# Minibinder mutants against acetolactate synthase

The target is acetolactate synthase from *Azorhizobium*.

Target sequence: MSDHAQVPAGAHYRLVVEAAADANVLLRLLEPFVIHDVLPHRIDVAHANDALQVELEITAAPEIADRLESRLRAMVPVFDVAMACLRPAPVLTAA

Starting binder: MSEEELRREYKRKLERRAMSFMKMFKSIKESGGFTPEEIKRMEEAAEKWLERLKEELEEELEEALEELEAQ

The two are predicted to dock like this:
């Protein structure tokens, strides 16, 4: 049972978004996730130095994760986006 | 595709997007660190976001119905 975890389709990513400390900015950060039909498993928000640090964990295809990162980076009140792949997507051997 | 199927598709899209948004919003509020005043502002902004979502999807549906009739 030590290697029994079910991995959903797609890779598991952690995104950390640093943005202006504004409640309206926080809601705008959610738009890319809604548009791409990605519901984060976890969202944590921390306030630091007049900024918001939003940590999200998602499961998504690599192409979708890249699009999410790009859309977040393009938002004017976003200062930085860091993305790390925590667990790669399962290998597919058939179409 | 019938007009009824197209309307149903857009209704489901609206419901899915609204539900996704509200689940994320709830998680943010529960994460803590917001004053009651900040939460009130966030709730007002969320209502406007959902109104805009509905309006945008209704416009997309209208365009899709016009394309369907043009076939």
């Amino acid at each position: 049972m030590s290697d029994h975890a079910q991995v959903p389709a797609g890779a598991h990513y952690r995104l950390v978004v640093e943005a202006a400390a504004d409640a309206n900015v926080l809601l705008r950060l959610l738009e890319p996730f809604v548009i791409h039909d990605v519901l984060p498993h976890r969202i944590d928000v921390a306030h630091a130095n007049d900024a918001l640090q939003v940590e999200l964990e998602i499961t998504a295809a690599p192409e979708i994760a890249d699009r999410l990162e790009s859309r977040l980076r393009a938002m004017v009140p976003v200062f930085d986006v860091a993305m790390a792949c925590l667990r790669p997507a399962p290998v597919l051997t058939a179409a | 595709m019938s007009e009824e199927e197209l309307r149903r598709e857009y209704k489901r899209k609206l419901e899915r997007r609204a539900m996704s948004f509200m689940k994320m919003f709830k998680s943010i509020k529960e994460s803590g660190g917001f004053t009651p005043e900040e939460i009130k502002r966030m709730e007002e902004a969320a209502e406007k976001w959902l109104e805009r979502l509905k309006e945008e999807l209704e416009e997309e549906l209208e365009e899709a119905l016009e394309e369907l009739e043009a076939q």

All structures and binding outcomes here are computed predictions, not experimental measurements.

## 1. Arg17Gln + Phe21Tyr + Phe34Trp

On the binder's first helix, Arg17 rests against target Val34, and Phe21 against target Leu27, Leu30 and Val34. The binder's loop residue Phe34 meets target Leu26, Val45 and His47.

Predicted affinity decreases. Gln17 keeps its contact, but Tyr21 loses target Leu27 and Trp34 loses target His47. The enlarged rings may fit less well, though neither is tested alone.

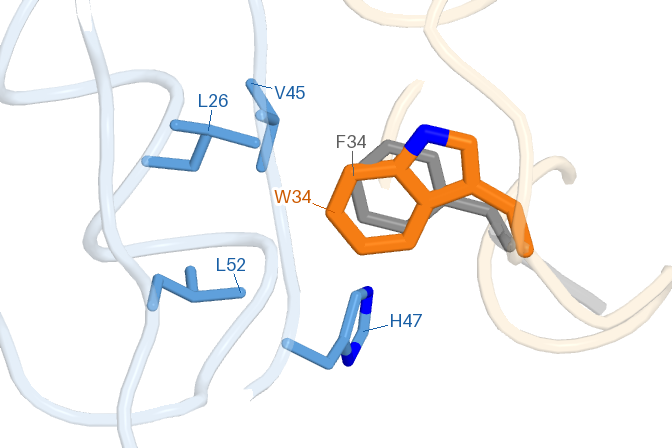
Phe34Trp near target Leu26, Val45 and His47, with the old side chain gray, the new one orange and target residues blue. Each close-up shows one of several predicted models, with close polar atoms joined by dashes; only those that persist from model to model count as bonds in the text.

## 2. Arg17Tyr + Phe34Tyr + Glu38Gln

Binder Arg17 and Phe34 hold the contacts just described, while Glu38, on the second helix, grazes target Ala23 and His47.

This mutant comes out far behind in the prediction, with no reliable binding pose. A hydroxyl at position 34 might be awkward among nonpolar neighbours, but there are no contacts to check.

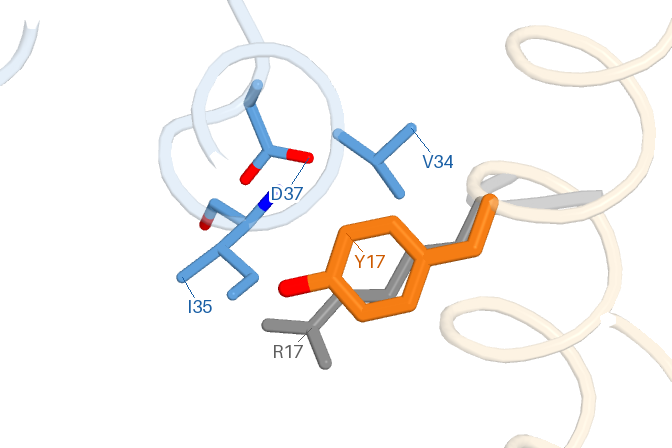
Arg17Tyr, superimposed on the parent's pose, near target Val34, Ile35 and Asp37.

## 3. Ile28Leu + Phe34Ile + Arg52Tyr

Ile28, on the binder's first helix, sits among target Leu26, Leu30 and Val45, close to the patch under binder Phe34. Arg52, on the second helix, brushes target Glu31.

The replacements decrease predicted affinity. Leu28 trades target Val45 for Ile43, Ile34 misses target His47, and Tyr52 finds no stable partner. Both packing positions stay hydrophobic, so shape probably matters too.

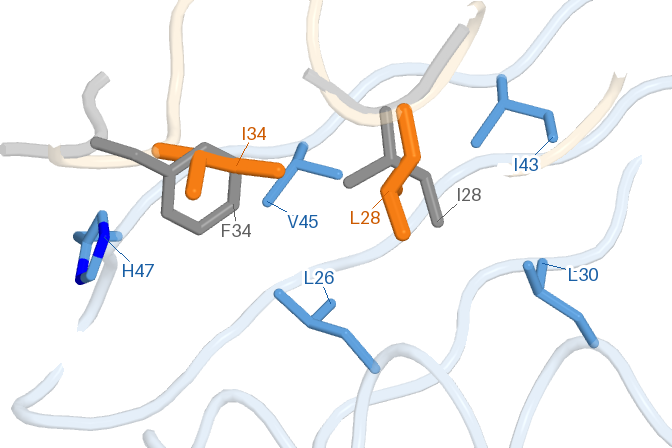
Ile28Leu and Phe34Ile beside target Leu26, Leu30, Ile43, Val45 and His47.

## 4. Arg17Asp + Phe21Ala + Trp49Phe

Binder Arg17, Phe21 and Trp49 all touch target Val34. Trp49, on the second helix, also lies against target Glu31 and hydrogen-bonds to it.

Predicted affinity decreases sharply, and the model finds no dependable pose. Alanine removes a ring from the hydrophobic contact, and Asp17 could repel target Asp37, but the effects cannot be separated.

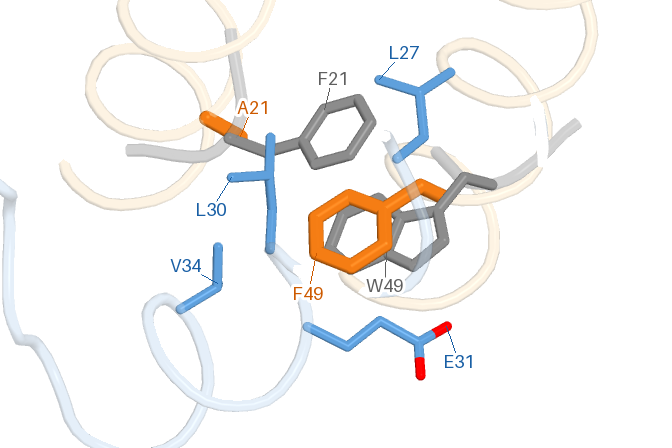
Trp49Phe and Phe21Ala with target Leu27, Leu30, Glu31 and Val34.

## 5. Arg17Lys

This replacement keeps the positive charge of a binder residue that leans on target Val34.

Predicted affinity is essentially unchanged, so the parent sequence stays. Lys17 retains the packing, hydrogen-bonds to the backbone of target Val34 and forms a salt bridge with target Asp37. Such bonds may earn little when they replace bonds to water.

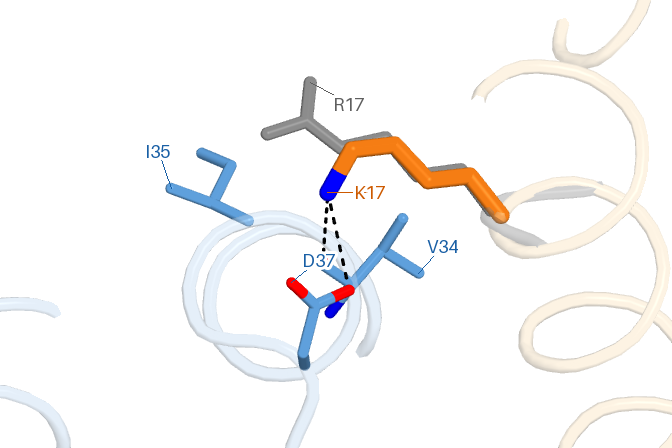
Arg17Lys next to target Val34, Ile35 and Asp37.

## 6. Ser27Ala + Ile28Leu + Phe34Arg

Ser27, on the binder's first helix, only skims target Ile43. Binder Ile28 and Phe34 share target Leu26 and Val45.

The prediction puts this mutant far behind. Ala27 has no lasting contact, Leu28 touches only target Leu26 and Ile43, and Arg34 scarcely reaches target Val45. Binder Arg16 also loses its salt bridge to target Asp37. Stripping hydrophobic cover from the target's strand is a likely cause.

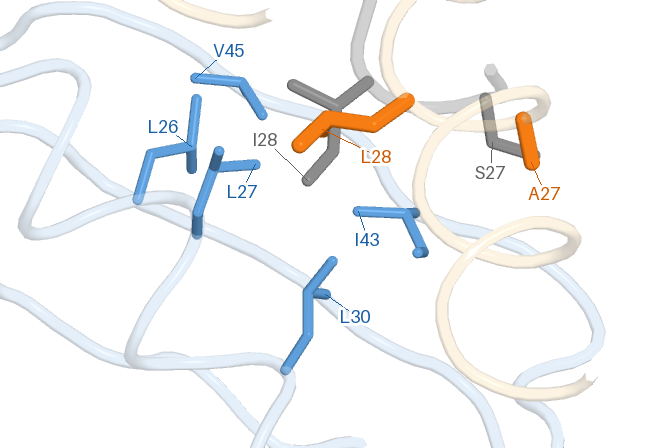
Ile28Leu and Ser27Ala with target Leu26, Leu27, Leu30, Ile43 and Val45.

## 7. Ser27Lys

The binder's short serine, just within reach of target Ile43, becomes a long, charged residue.

Predicted affinity increases, and this mutant becomes the parent sequence. Lys27 packs against target Ile43, probably through its hydrocarbon stem. That apparently outweighs two lost contacts: binder Arg16 with target Asp37, and binder Phe21 with target Val34.

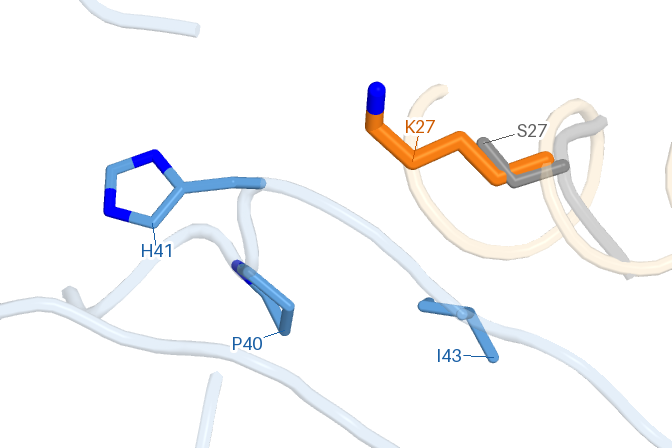
Ser27Lys beside target Pro40, His41 and Ile43.

## 8. Ser20Asn + Lys27Met + Ala45Gly

On the binder's first helix, Ser20 lightly touches target Val34 and Leu39, and Lys27 lies on target Ile43. Ala45, on the second helix, contacts target Asn24 and Leu27.

The mutant comes out ahead in the prediction, and all three replacements are carried forward. Asn20 hydrogen-bonds to target Asp37, Met27 covers target Arg42 as well as Ile43, and Gly45 only grazes target Leu27. Methionine plausibly supplies lysine's reach without its charge, though the credit may be shared.

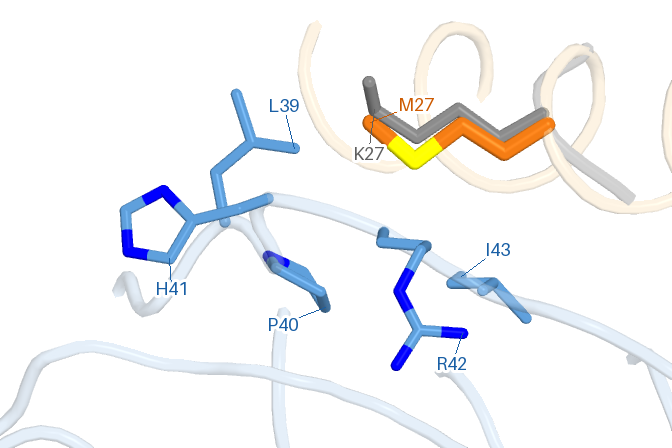
Lys27Met along target Leu39, Pro40, His41, Arg42 and Ile43.

## 9. Phe21Arg + Lys23Arg + Ile28Glu

Binder Phe21 now covers target Leu30 and Val34, and Ile28 touches target Leu26, Leu30, Ile43 and Val45. Lys23, on the same helix, rests on target Leu39.

A large decrease in predicted affinity follows, with no trustworthy pose. Positions 21 and 28 would both bring charges onto a nonpolar surface, where shedding water is likely to be costly.

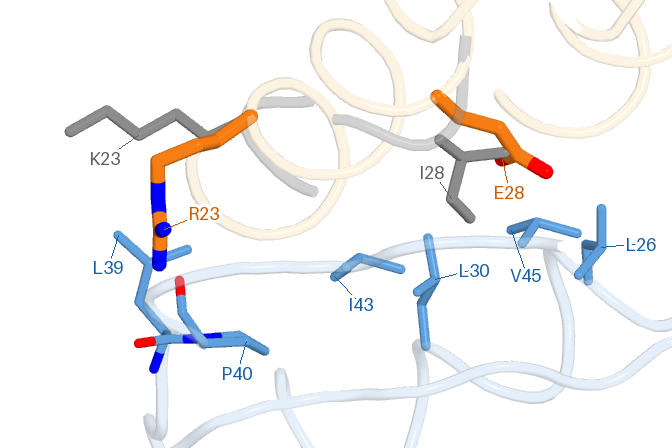
Ile28Glu and Lys23Arg, overlaid on the parent's pose, near target Leu26, Leu30, Leu39, Pro40, Ile43 and Val45.

## 10. Met1Pro + Lys23Ile + Glu43Asn

Of these binder residues, only Lys23 has a steady partner, target Leu39. Met1 begins the chain, and Glu43 is on the second helix.

The prediction is about level, and the parent sequence is retained. Ile23 keeps the contact, while the other two remain off the target. Leu39 seems to accept either isoleucine or lysine's stem.

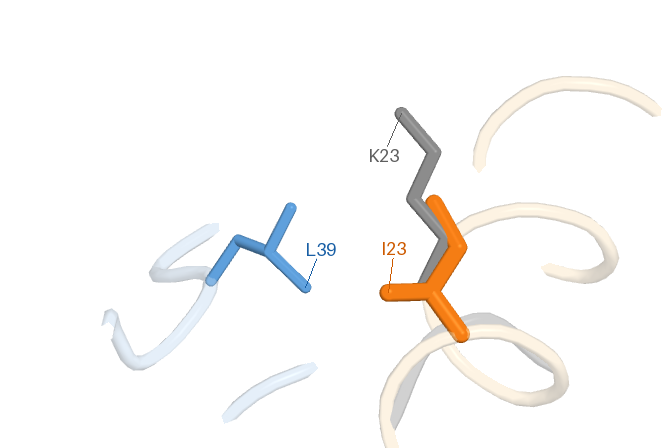
Lys23Ile against target Leu39.

## 11. Met27Gln

Binder Met27, lying across target Arg42 and Ile43, gives way to a polar residue of similar length.

Predicted affinity decreases. Gln27 still touches target Ile43 and hydrogen-bonds to its backbone, but loses Arg42. Other contacts go too, including binder Asn20 with target Asp37 and binder Ile28 with target Ile43. Nonpolar packing appears more valuable here than the added hydrogen bond.

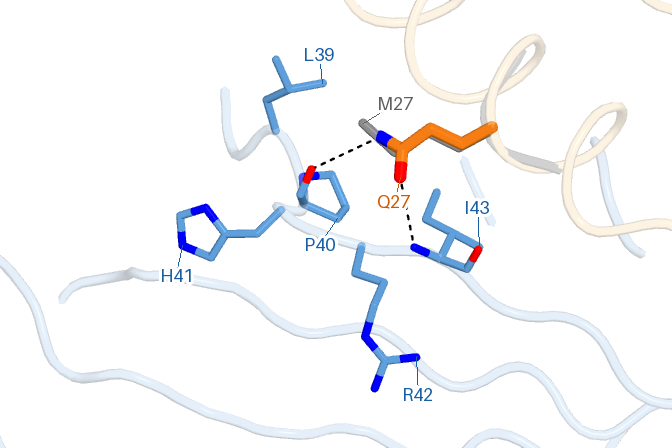
Met27Gln along target Leu39, Pro40, His41, Arg42 and Ile43.

## 12. Arg16Asn + Met24Leu + Met27Trp

On the binder's first helix, Arg16 again pairs with target Asp37, Met24 nestles among target Leu30, Phe33, Pro40 and Ile43, and Met27 spans target Arg42 and Ile43.

This combination falls far behind in the prediction. Asn16 hardly touches target Asp37, although binder Arg17 takes over the salt bridge. Leu24 exchanges target Phe33 for Leu39, and Trp27 adds target His41. Branching at 24 or bulk at 27 may disturb the helix's fit, since binder Asn20, Lys23 and Ile28 each lose a contact.

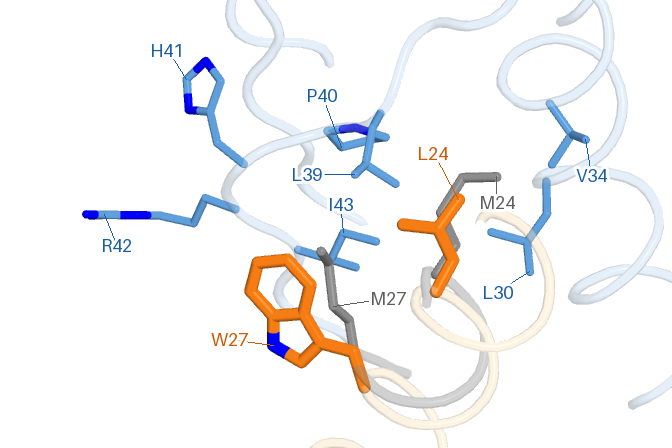
Met24Leu and Met27Trp with target Leu30, Val34 and Leu39 through Ile43.

## 13. Arg8Glu + Lys23Ile + Glu55Arg

Binder Arg8 and Glu55, one on each helix, have no regular target contact, while Lys23 touches target Leu39.

Predicted affinity barely moves, and nothing is carried forward. Ile23 again preserves the contact. The two charge reversals stay clear of the target, which probably explains their tolerance.

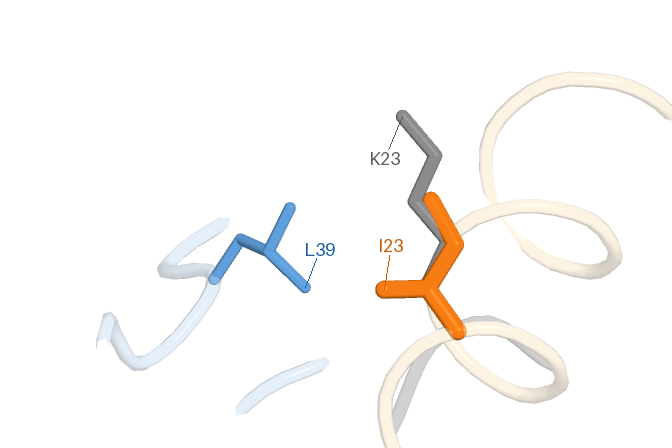
Lys23Ile beside target Leu39.

## 14. Arg16Lys + Arg17Lys + Met27Tyr

Binder Arg16 pairs with target Asp37, Arg17 leans on target Val34, and Met27 covers target Arg42 and Ile43.

The mutant comes out behind in the prediction. Lys16 only brushes target Asp37, Lys17 repeats its bonds from mutant 5, and Tyr27 loses target Arg42. Because Arg17Lys alone made little difference, the weakened pairing at 16 and the rigid ring at 27 are the likelier causes.

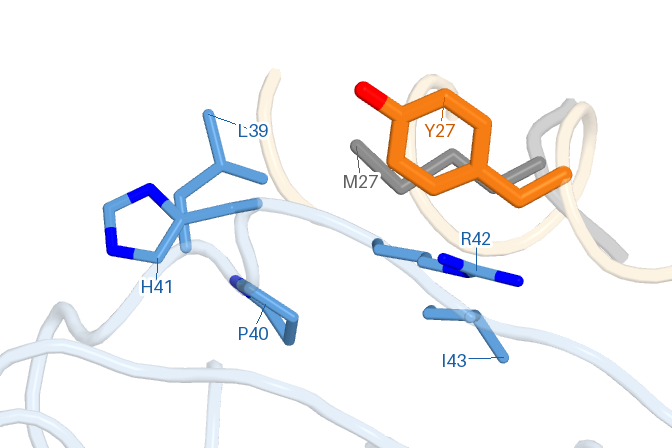
Met27Tyr along target Leu39, Pro40, His41, Arg42 and Ile43.

## 15. Asn20Gln + Phe21Met + Ile28Val

Binder Asn20 hydrogen-bonds to target Asp37, while Phe21 and Ile28 both press on target Leu30.

Predicted affinity decreases. Gln20 keeps the bond and Met21 adds target Glu31, but the shorter Val28 no longer reaches target Leu30. A gap there, or the missing ring at 21, could be responsible.

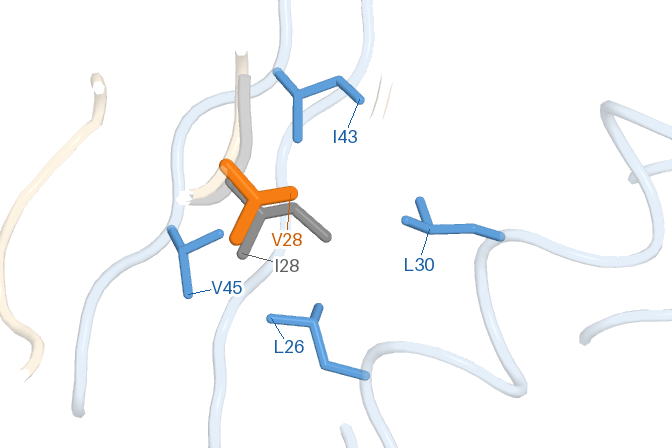
Ile28Val among target Leu26, Leu30, Ile43 and Val45.

## 16. Lys23Ile + Lys26Glu + Trp49Phe

Binder Lys23 touches target Leu39, and Lys26, on the same helix, has no steady partner. Trp49 lies against target Glu31 and Val34, now without its initial hydrogen bond.

Predicted affinity increases, and all three replacements are kept. Ile23 and Phe49 preserve the packing, while Glu26 stays off the target. Binder Arg17 gains a salt bridge to target Asp37, plus packing and a backbone hydrogen bond with target Ile35, as binder Asn20 loses its bond to Asp37.

Lys23Ile changed little in two earlier combinations, which points toward the other replacements, though the contacts do not settle which. Phe49 is evidently tolerable, suggesting that mutant 4 suffered from its changes at 17 or 21.

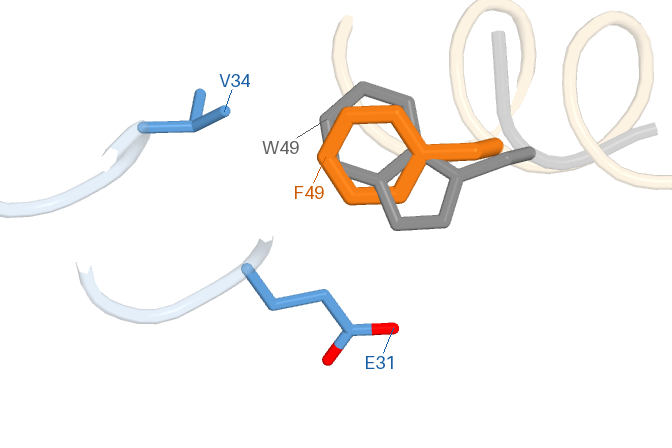
Trp49Phe against target Glu31 and Val34.

## The resulting binder

Mutant 16 is the best design overall, with a confidently modelled interface and far higher predicted affinity than the start. It carries Ser20Asn + Lys23Ile + Lys26Glu + Ser27Met + Ala45Gly + Trp49Phe.

Final binder: MSEEELRREYKRKLERRAMNFMIMFEMIKESGGFTPEEIKRMEEGAEKFLERLKEELEEELEEALEELEAQ

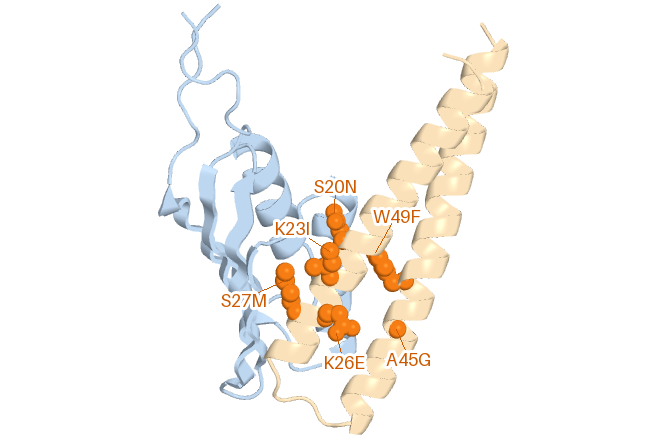
The final complex, with the target pale blue, the binder pale orange and side chains that differ from the start as orange spheres.

## What this target wants

The predictions favor close hydrophobic packing across the target's helix and neighbouring strand. Binder Phe21 covers target Leu30 and Val34, Met24 reaches target Phe33 and Pro40, Ile28 sits among target Leu26, Leu30 and Val45, and Phe34 extends to target His47. Every mutant altering these four comes out behind in the prediction, though always with several replacements at once.

The clearest evidence concerns binder position 27, where the predictions favor a long, flexible, largely nonpolar side chain over target Ile43. Lysine beats serine, and methionine beats glutamine.

Around this core, the best model has binder Arg16 and Arg17 pairing with target Asp37, Arg52 pairing with target Glu31, and Ser31 bonding to the backbone of target Val45. Position 23 accepts lysine or isoleucine, and phenylalanine suffices at 49.

The predictions argue against charges at binder positions 21, 28 and 34, shrinking 21 or 28, large rings at 27, and trading nonpolar packing for a hydrogen bond.